# Minibinder variants against a nuclear transport factor 2 family protein

The target was a nuclear transport factor 2 family protein.

Target sequence: MTTLVHRFLTAHNGRDLEAVLDCFTDDVDYRDLFFGDFHGRDALRAMFERTFVESAEHYWTVTRAVATPDAIVAEWEFDYTVADSVPSGGGTRLLLPGVSWLELRGGRCFRYREFFDRAATLHAQGIAPAKVAAIVARRSTVRILQPESAMLPS

Starting binder sequence: MSKYTEYLAKRFSDEQLNHPEKYADEDNNIEFAAVVDDPEFMKKYAAAKSKEEKAELLVKELRGV

Backbone model:
């Protein structure tokens, strides 16, 4: 029941871009905490190409998973080294724990969500603290509700 | 120019690199999000003459080098 998430991570570990993309439907809705929302395999291709440029070695491993026929929730660890070509962060080895929620259709993922500490990861990769703050401010996953809208149900 | 910088120069279109403020909220674009609200950097960025120079400036500013 968890075969798809293991196939996805194995393909990613092997840097097999076509095998990674084959884990998803043509119309996939993929939310990446760093880079935003991607619709369709072509958009995902660009994102995974970036990930492969930014890491030298990476080992993305399921540590715990639960599944139904229609969904997988997986805890994972991403053990990776920032690529030597990346300034200031190159050569740093990181262990990133996270969780993914994969919704399935026809044995492929059509909706992907993930959860981990985005700001800590950006900083650990060598992004300057002020730039981490600027990134998370513009790409906030937390909505600041206006007092009037928060008190007035629609 | 590093391999990472070459990737970034190809990753973005000429339109995106020339007008980062219009694209700072777009997906797969943490570089513009990191810098467009910094007027001293944007002044330096606007003076760059090529997409390669613009990409190099983004990498240096993002990574603090």
């Amino acid at each position: 029941m968890t075969t798809l998430v293991h196939r996805f991570l194995t393909a990613h570990n092997g840097r097999d871009l076509e095998a990674v993309l084959d884990c998803f439907t043509d119309d996939v809705d993929y939310r990446d905490l760093f880079f935003g929302d991607f619709h369709g395999r072509d958009a995902l291709r660009a994102m995974f190409e970036r990930t492969f440029v930014e890491s030298a070695e990476h080992y993305w491993t399921v540590t715990r998973a639960v599944a139904t026929p229609d969904a997988i929730v997986a805890e994972w660890e991403f053990d990776y080294t920032v690529a030597d070509s990346v300034p200031s962060g190159g050569g740093t080895r990181l262990l990133l724990p996270g969780v993914s929620w994969l919704e399935l259709r026809g044995g492929r993922c059509f909706r992907y969500r993930e959860f981990f500490d985005r700001a800590a990861t950006l900083h650990a990769q060598g992004i300057a603290p002020a730039k981490v703050a600027a990134i998370v401010a513009r790409r906030s996953t937390v909505r600041i509700l206006q007092p009037e809208s928060a008190m007035l149900p629609s | 120019m590093s391999k990472y910088t070459e990737y970034l120069a190809k990753r973005f279109s000429d339109e995106q690199l020339n007008h980062p403020e219009k694209y700072a909220d777009e997906d797969n674009n943490i570089e513009f999000a990191a810098v467009v609200d910094d007027p001293e950097f944007m002044k330096k960025y606007a003076a760059a003459k090529s997409k390669e120079e613009k990409a190099e400036l983004l990498v240096k500013e993002l990574r603090g080098v």

All structures and changes in binding were computed, and none was checked by measurement.

1. The first mutant was E31D+A33T, and its predicted target binding diminished relative to the starting baseline. Binder E31 had formed a salt bridge with target R50 while lying near the like-charged target E54, and binder A33 had rested against target R138. With both helix 3 positions changed, the binder could not be placed reliably, and neither mutation could be blamed alone.

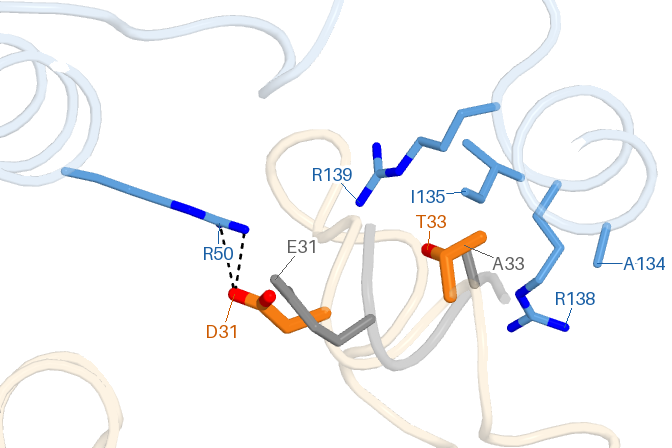
E31D+A33T with target R50, A134, I135, R138 and R139, with old side chains in gray, new ones in orange and target residues in blue. Here and below, any dashes link polar atoms that lie close in one sampled model; the text follows the consensus of the predictions, so the two can differ.

2. Computationally, the binder carrying I30A+R63A bound unfavorably compared with the baseline. Binder I30 in helix 3 had lain against target F35 and I135, and binder R63 in helix 5 against target V86 and P87. Trimming both to alanine plausibly removed useful packing, but no dependable model of the complex emerged to show this.

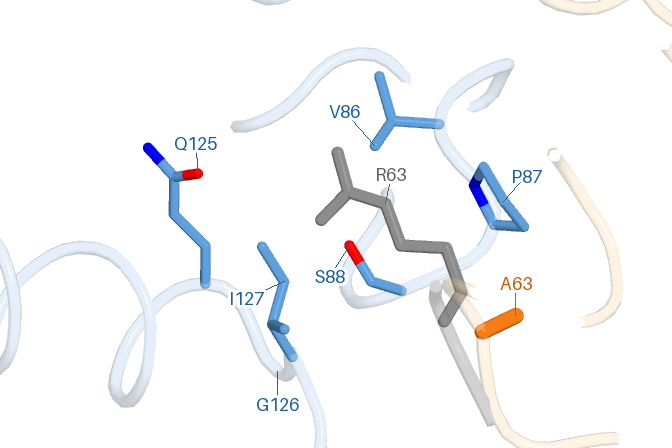
R63A with target V86, P87, S88 and I127.

3. Against the target, D25A made for a worse predicted binder. This loop aspartate had formed a salt bridge with target R138 and a backbone hydrogen bond to target R139. The mutant's placement was uncertain, but since alanine keeps the backbone and drops the charge, the missing salt bridge was the likelier cause.

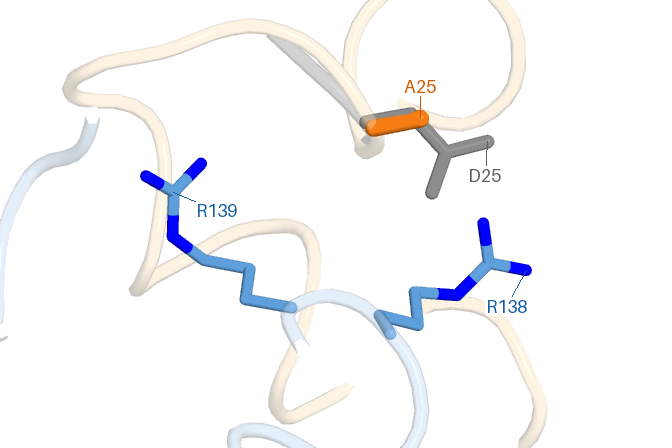
D25A with target R138 and R139.

4. Next came the binder carrying A33Q+E61I, which was predicted to underperform the baseline. Binder A33 had touched target R138, while binder E61 in helix 5 had both packed and paired its charge with target K131. Isoleucine cannot form that salt bridge, but the variant had no trustworthy binding geometry and the two effects could not be separated. The starting design remained the baseline.

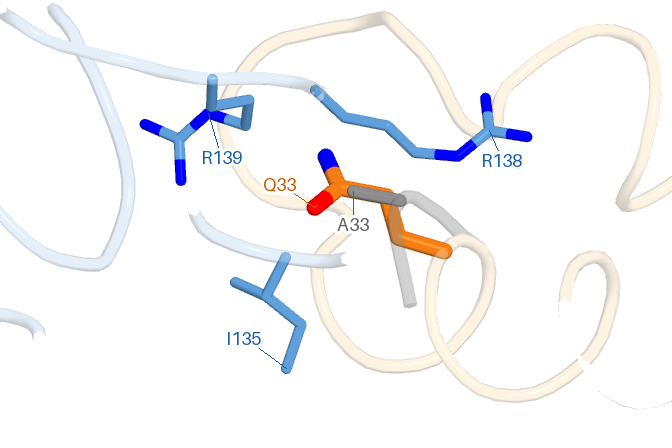
A33Q with target I135, R138 and R139.

5. The R11F variant showed greatly improved predicted binding and became the baseline. Binder R11 in helix 1 had held a positive charge close to target R50, whereas the phenylalanine packed against target R50 and V53. The swap probably relieved repulsion while adding a ring suited to both valine and the flat face of arginine. Nearby, binder K3 gained contact with target D84 and S85, and binder Y7 took over from Y4 in hydrogen bonding to target R50.

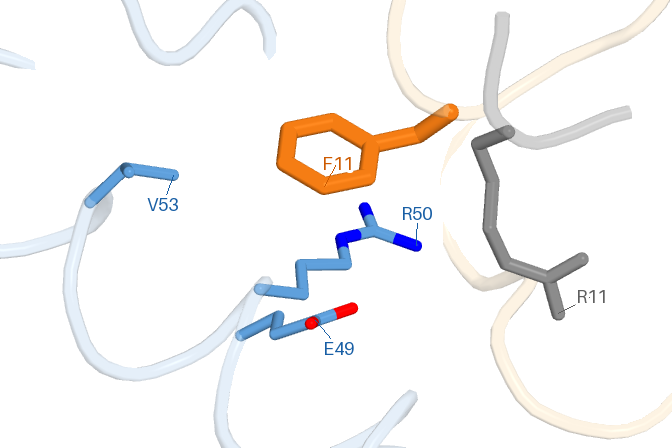
R11F with target E49, R50 and V53.

6. For the binder carrying L62H, modelled association was strongly disfavored relative to the baseline. Binder L62 in helix 5 had sat against target P87 and S88 and shared a backbone hydrogen bond with target A128. Histidine gave these up for contact with target I127, and binder L8 lost target P87. A polar ring may have fitted this spot less well than an aliphatic side chain.

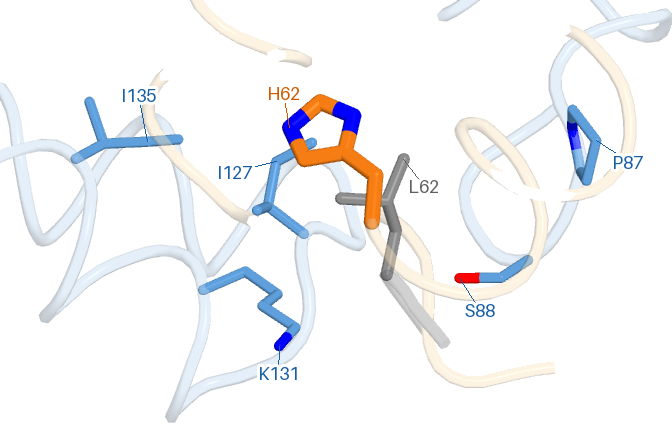
L62H with target P87, S88, I127, K131 and I135.

7. With D25Y, predicted target binding diminished sharply. The salt bridge to target R138 disappeared, and the tyrosine only grazed that residue. Both a small and a large neutral replacement had now fared poorly, which suggested that negative charge was what mattered at binder position 25.

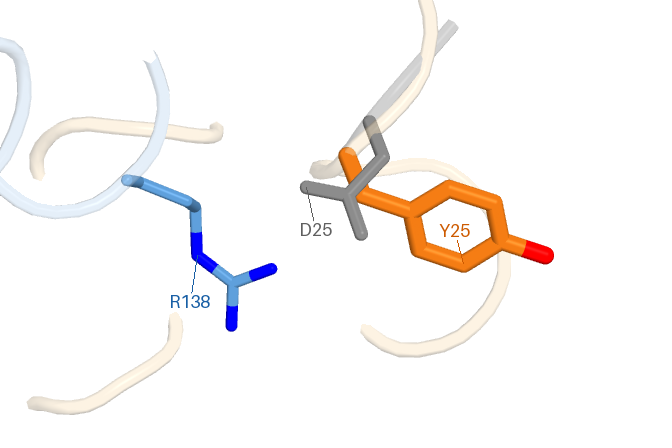
D25Y with target R138.

8. Computationally, the binder carrying D37N bound far less favorably than the baseline. Binder D37, in the loop after helix 3, had also formed a salt bridge with target R138. Asparagine hardly reached it, and the binder shifted, its K3 leaving target D84 and S85. Because asparagine is nearly the same size as aspartate, the result pointed to charge.

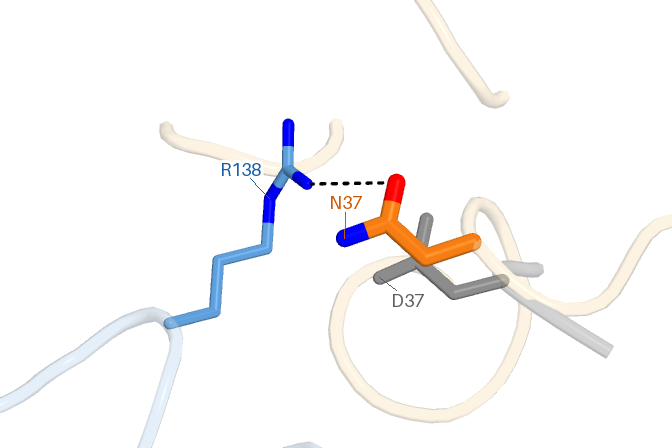
D37N with target R138.

9. Against the target, A34K+D38E made for a much worse predicted binder. Binder A34 in helix 3 had touched only target I135; lysine also reached target I127 and hydrogen bonded to target S88. Meanwhile, lengthening binder loop residue D38 cost its salt bridge with target K131. Either crowding at position 34 or the broken charge pair could have outweighed the new contacts.

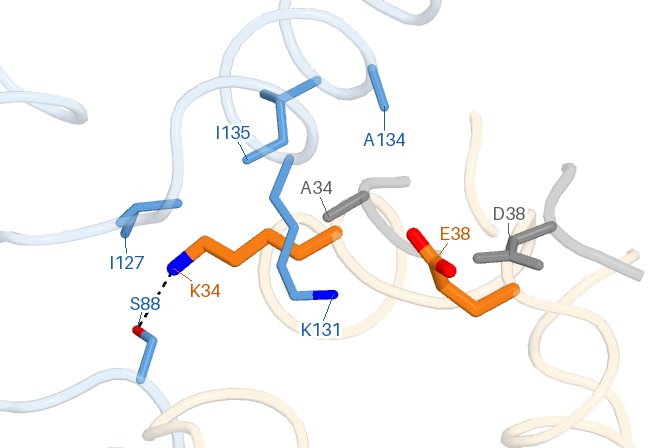
A34K+D38E with target S88, I127, K131 and I135.

10. The binder carrying L62P was predicted to underperform the baseline. Proline kept the backbone hydrogen bond with target A128 but packed against target I127 and K131 instead of P87 and S88. Contacts along binder helix 1 rearranged too. Its short, rigid ring was probably a poor substitute for leucine in a helix, though the penalty was smaller than with histidine.

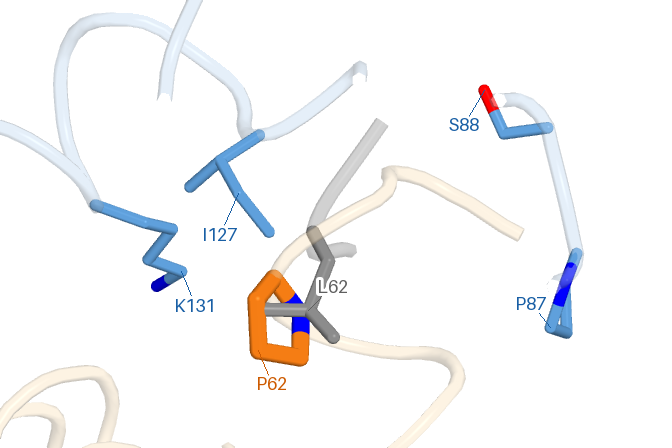
L62P with target P87, S88, I127 and K131.

11. The V59W variant showed greatly reduced predicted binding. Both side chains touched target P87 from helix 5, so the local contact did not explain the drop. However, binder Y4 lost target S85 and V86, and binder Y7 lost target V86, suggesting that the bulky indole disturbed how helix 1 met the same target loop.

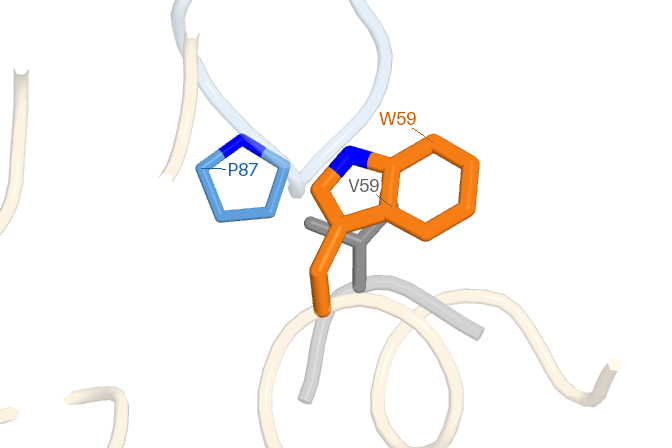
V59W with target P87.

12. For the binder carrying F12Y+N28L, modelled association was on par with the baseline, and the pair was not kept. Binder loop position 12 only brushed target R50 with either ring. At binder loop position 28, leucine retained the backbone hydrogen bonds to target F35 and R50 and added packing against target F35, F38 and M47. The contacts did not explain why this brought no net gain.

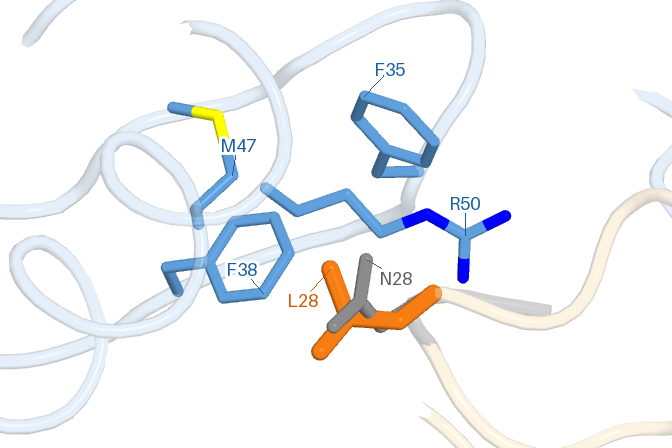
N28L with target F35, F38, M47 and R50.

13. With E31D alone, predicted target binding diminished. Aspartate still formed the salt bridge with target R50 and no longer sat close to target E54, yet binder Y4 lost target V86 and P87, and binder Y7 lost target V86. Holding the bridge with a shorter side chain may have compromised the fit elsewhere.

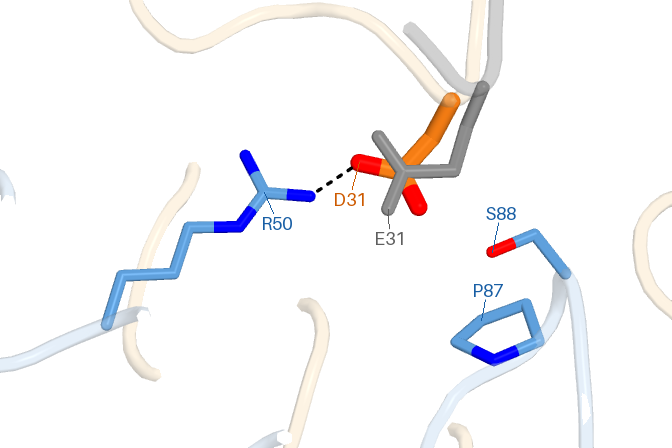
E31D with target R50, P87 and S88.

14. Computationally, the binder carrying E26Q+L62E bound unfavorably compared with the baseline. Binder loop position 26 went from marginal contact with target R139 to a backbone hydrogen bond. Binder E62 kept its backbone bond with target A128 but traded target P87 and S88 for I127. That resembled the earlier replacements of L62, although the effect of E26Q was not isolated.

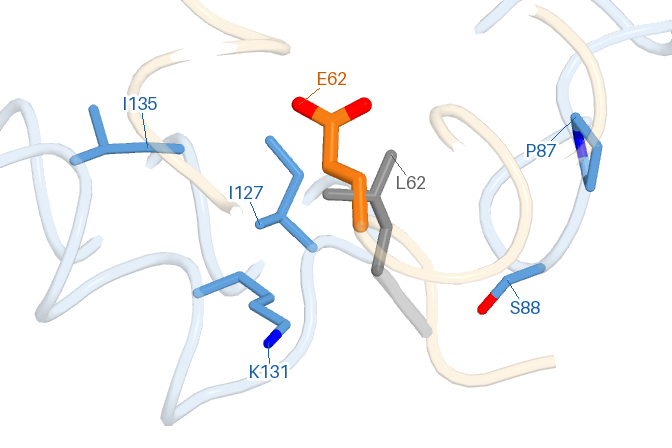
L62E with target P87, S88, I127, K131 and I135.

15. Against the target, E31S made for a worse predicted binder. Serine avoided the like charge of target E54 but lost the salt bridge with target R50 and found no lasting contact of its own. Together with round 13, this suggested that binder position 31 needed both the charge and the reach of glutamate.

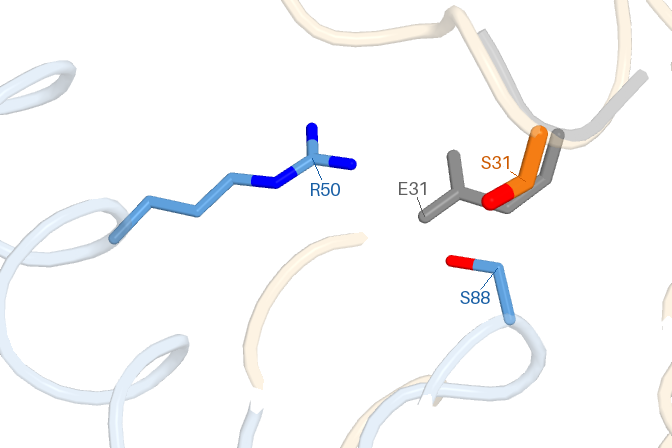
E31S with target R50 and S88.

16. The binder carrying D27P+N28L was predicted to outperform the baseline, and both mutations were carried forward with R11F. Binder D27 had touched target G36 and formed a salt bridge with target R139; proline instead lay against target F38. Binder L28 kept the backbone hydrogen bonds of the asparagine and nestled among target F35, F38, A46, M47 and R50. Proline may have stiffened the loop and helped seat leucine in this largely nonpolar patch, but D27P was never tested alone, so the gain belonged to the pair.

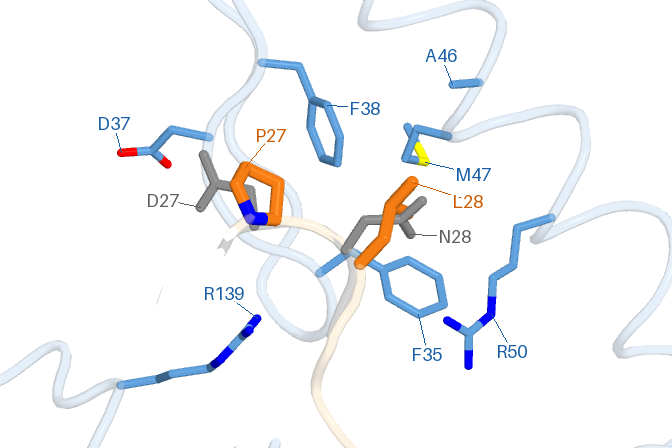
D27P+N28L with target F35, F38, A46, M47, R50 and R139.

17. The F12Y variant showed essentially unchanged predicted binding and was not kept. Like phenylalanine, tyrosine only skimmed target R50, so its hydroxyl apparently had little to engage. Contacts regained elsewhere, including binder Y7 with target V86 and binder L8 with target P87, made no evident difference.

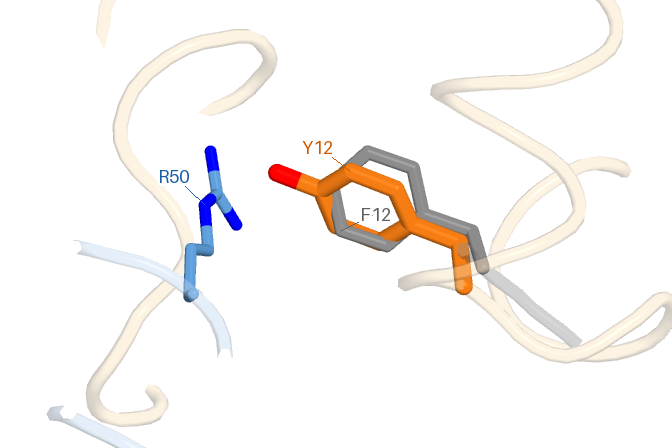
F12Y with target R50.

18. For the binder carrying L62V, modelled association was about level with the baseline, so leucine stayed. In this baseline, binder L62 had contributed the backbone hydrogen bond with target A128. Valine lost it and made only glancing contact with target I127 and K131, while binder Y4 gained hydrogen bonds to target R50 and E54. The backbone bond therefore looked dispensable here, and a branched aliphatic side chain may have mattered more.

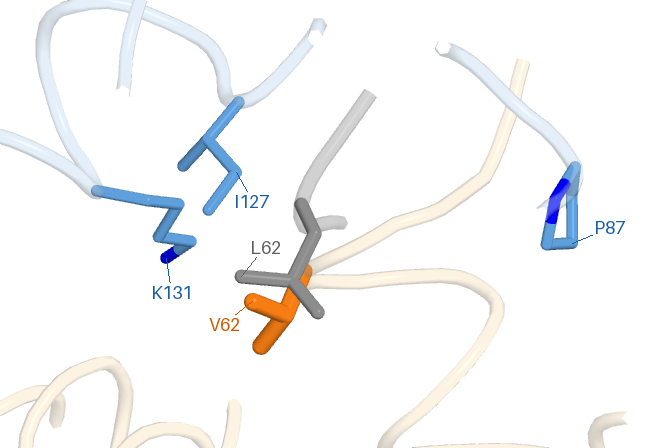
L62V with target P87, I127 and K131.

19. With A33Q alone, predicted target binding was enhanced, and the mutation was kept. Binder A33 had touched target R139 in this baseline, whereas glutamine lay against target R138, where a longer polar side chain plausibly fitted well. Binder L8 also regained target P87, and binder L62 regained target S88. The opposite outcome in round 4 could have reflected either E61I or the earlier baseline.

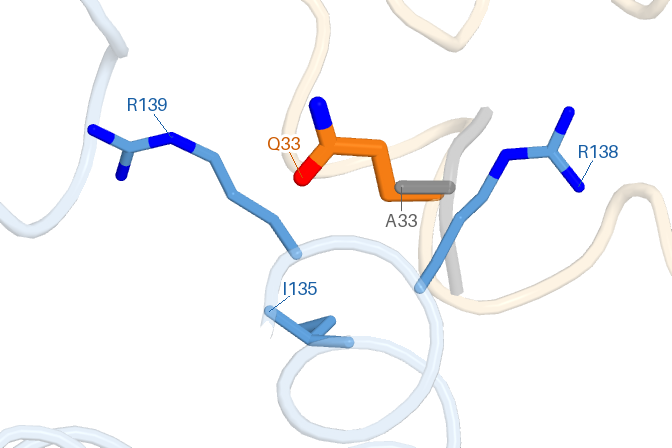
A33Q with target I135, R138 and R139.

The best design overall was R11F+D27P+N28L+A33Q. It was predicted to bind far better than the start, and its interface was modelled with confidence.

Final binder sequence: MSKYTEYLAKFFSDEQLNHPEKYADEPLNIEFQAVVDDPEFMKKYAAAKSKEEKAELLVKELRGV

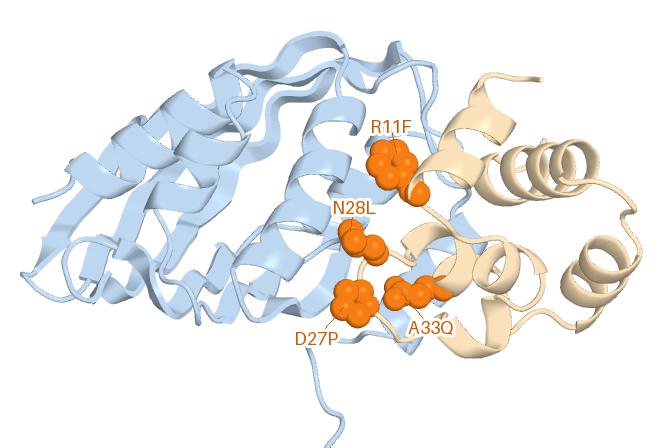
The whole final complex, with the target in pale blue, the binder in pale orange and the side chains changed by R11F+D27P+N28L+A33Q as orange spheres.

For this target, the predictions favored nonpolar packing supported by well-placed acids. At binder position 11, they preferred an aromatic ring to a positive charge beside target R50 and V53. They favored binder P27 and L28 together on the patch around target F35, F38 and M47, and glutamine at binder position 33 against target R138. In the final model, binder I30 covered target F34, F35, L122 and I135, while binder Y4, Y7, L8, V59 and L62 gathered around target P87.

The preferred acids were binder D25 and D37 for target R138, and binder E31 for target R50. Binder D38 and E61 paired with target K131, though the case for keeping them, like that for binder I30, A34 and R63, rested on double mutants. The changes the predictions most clearly disfavored in the binder were neutralizing D25 or D37, shortening E31, putting a bulky ring at position 59, and placing histidine or proline at position 62, where leucine or valine served best.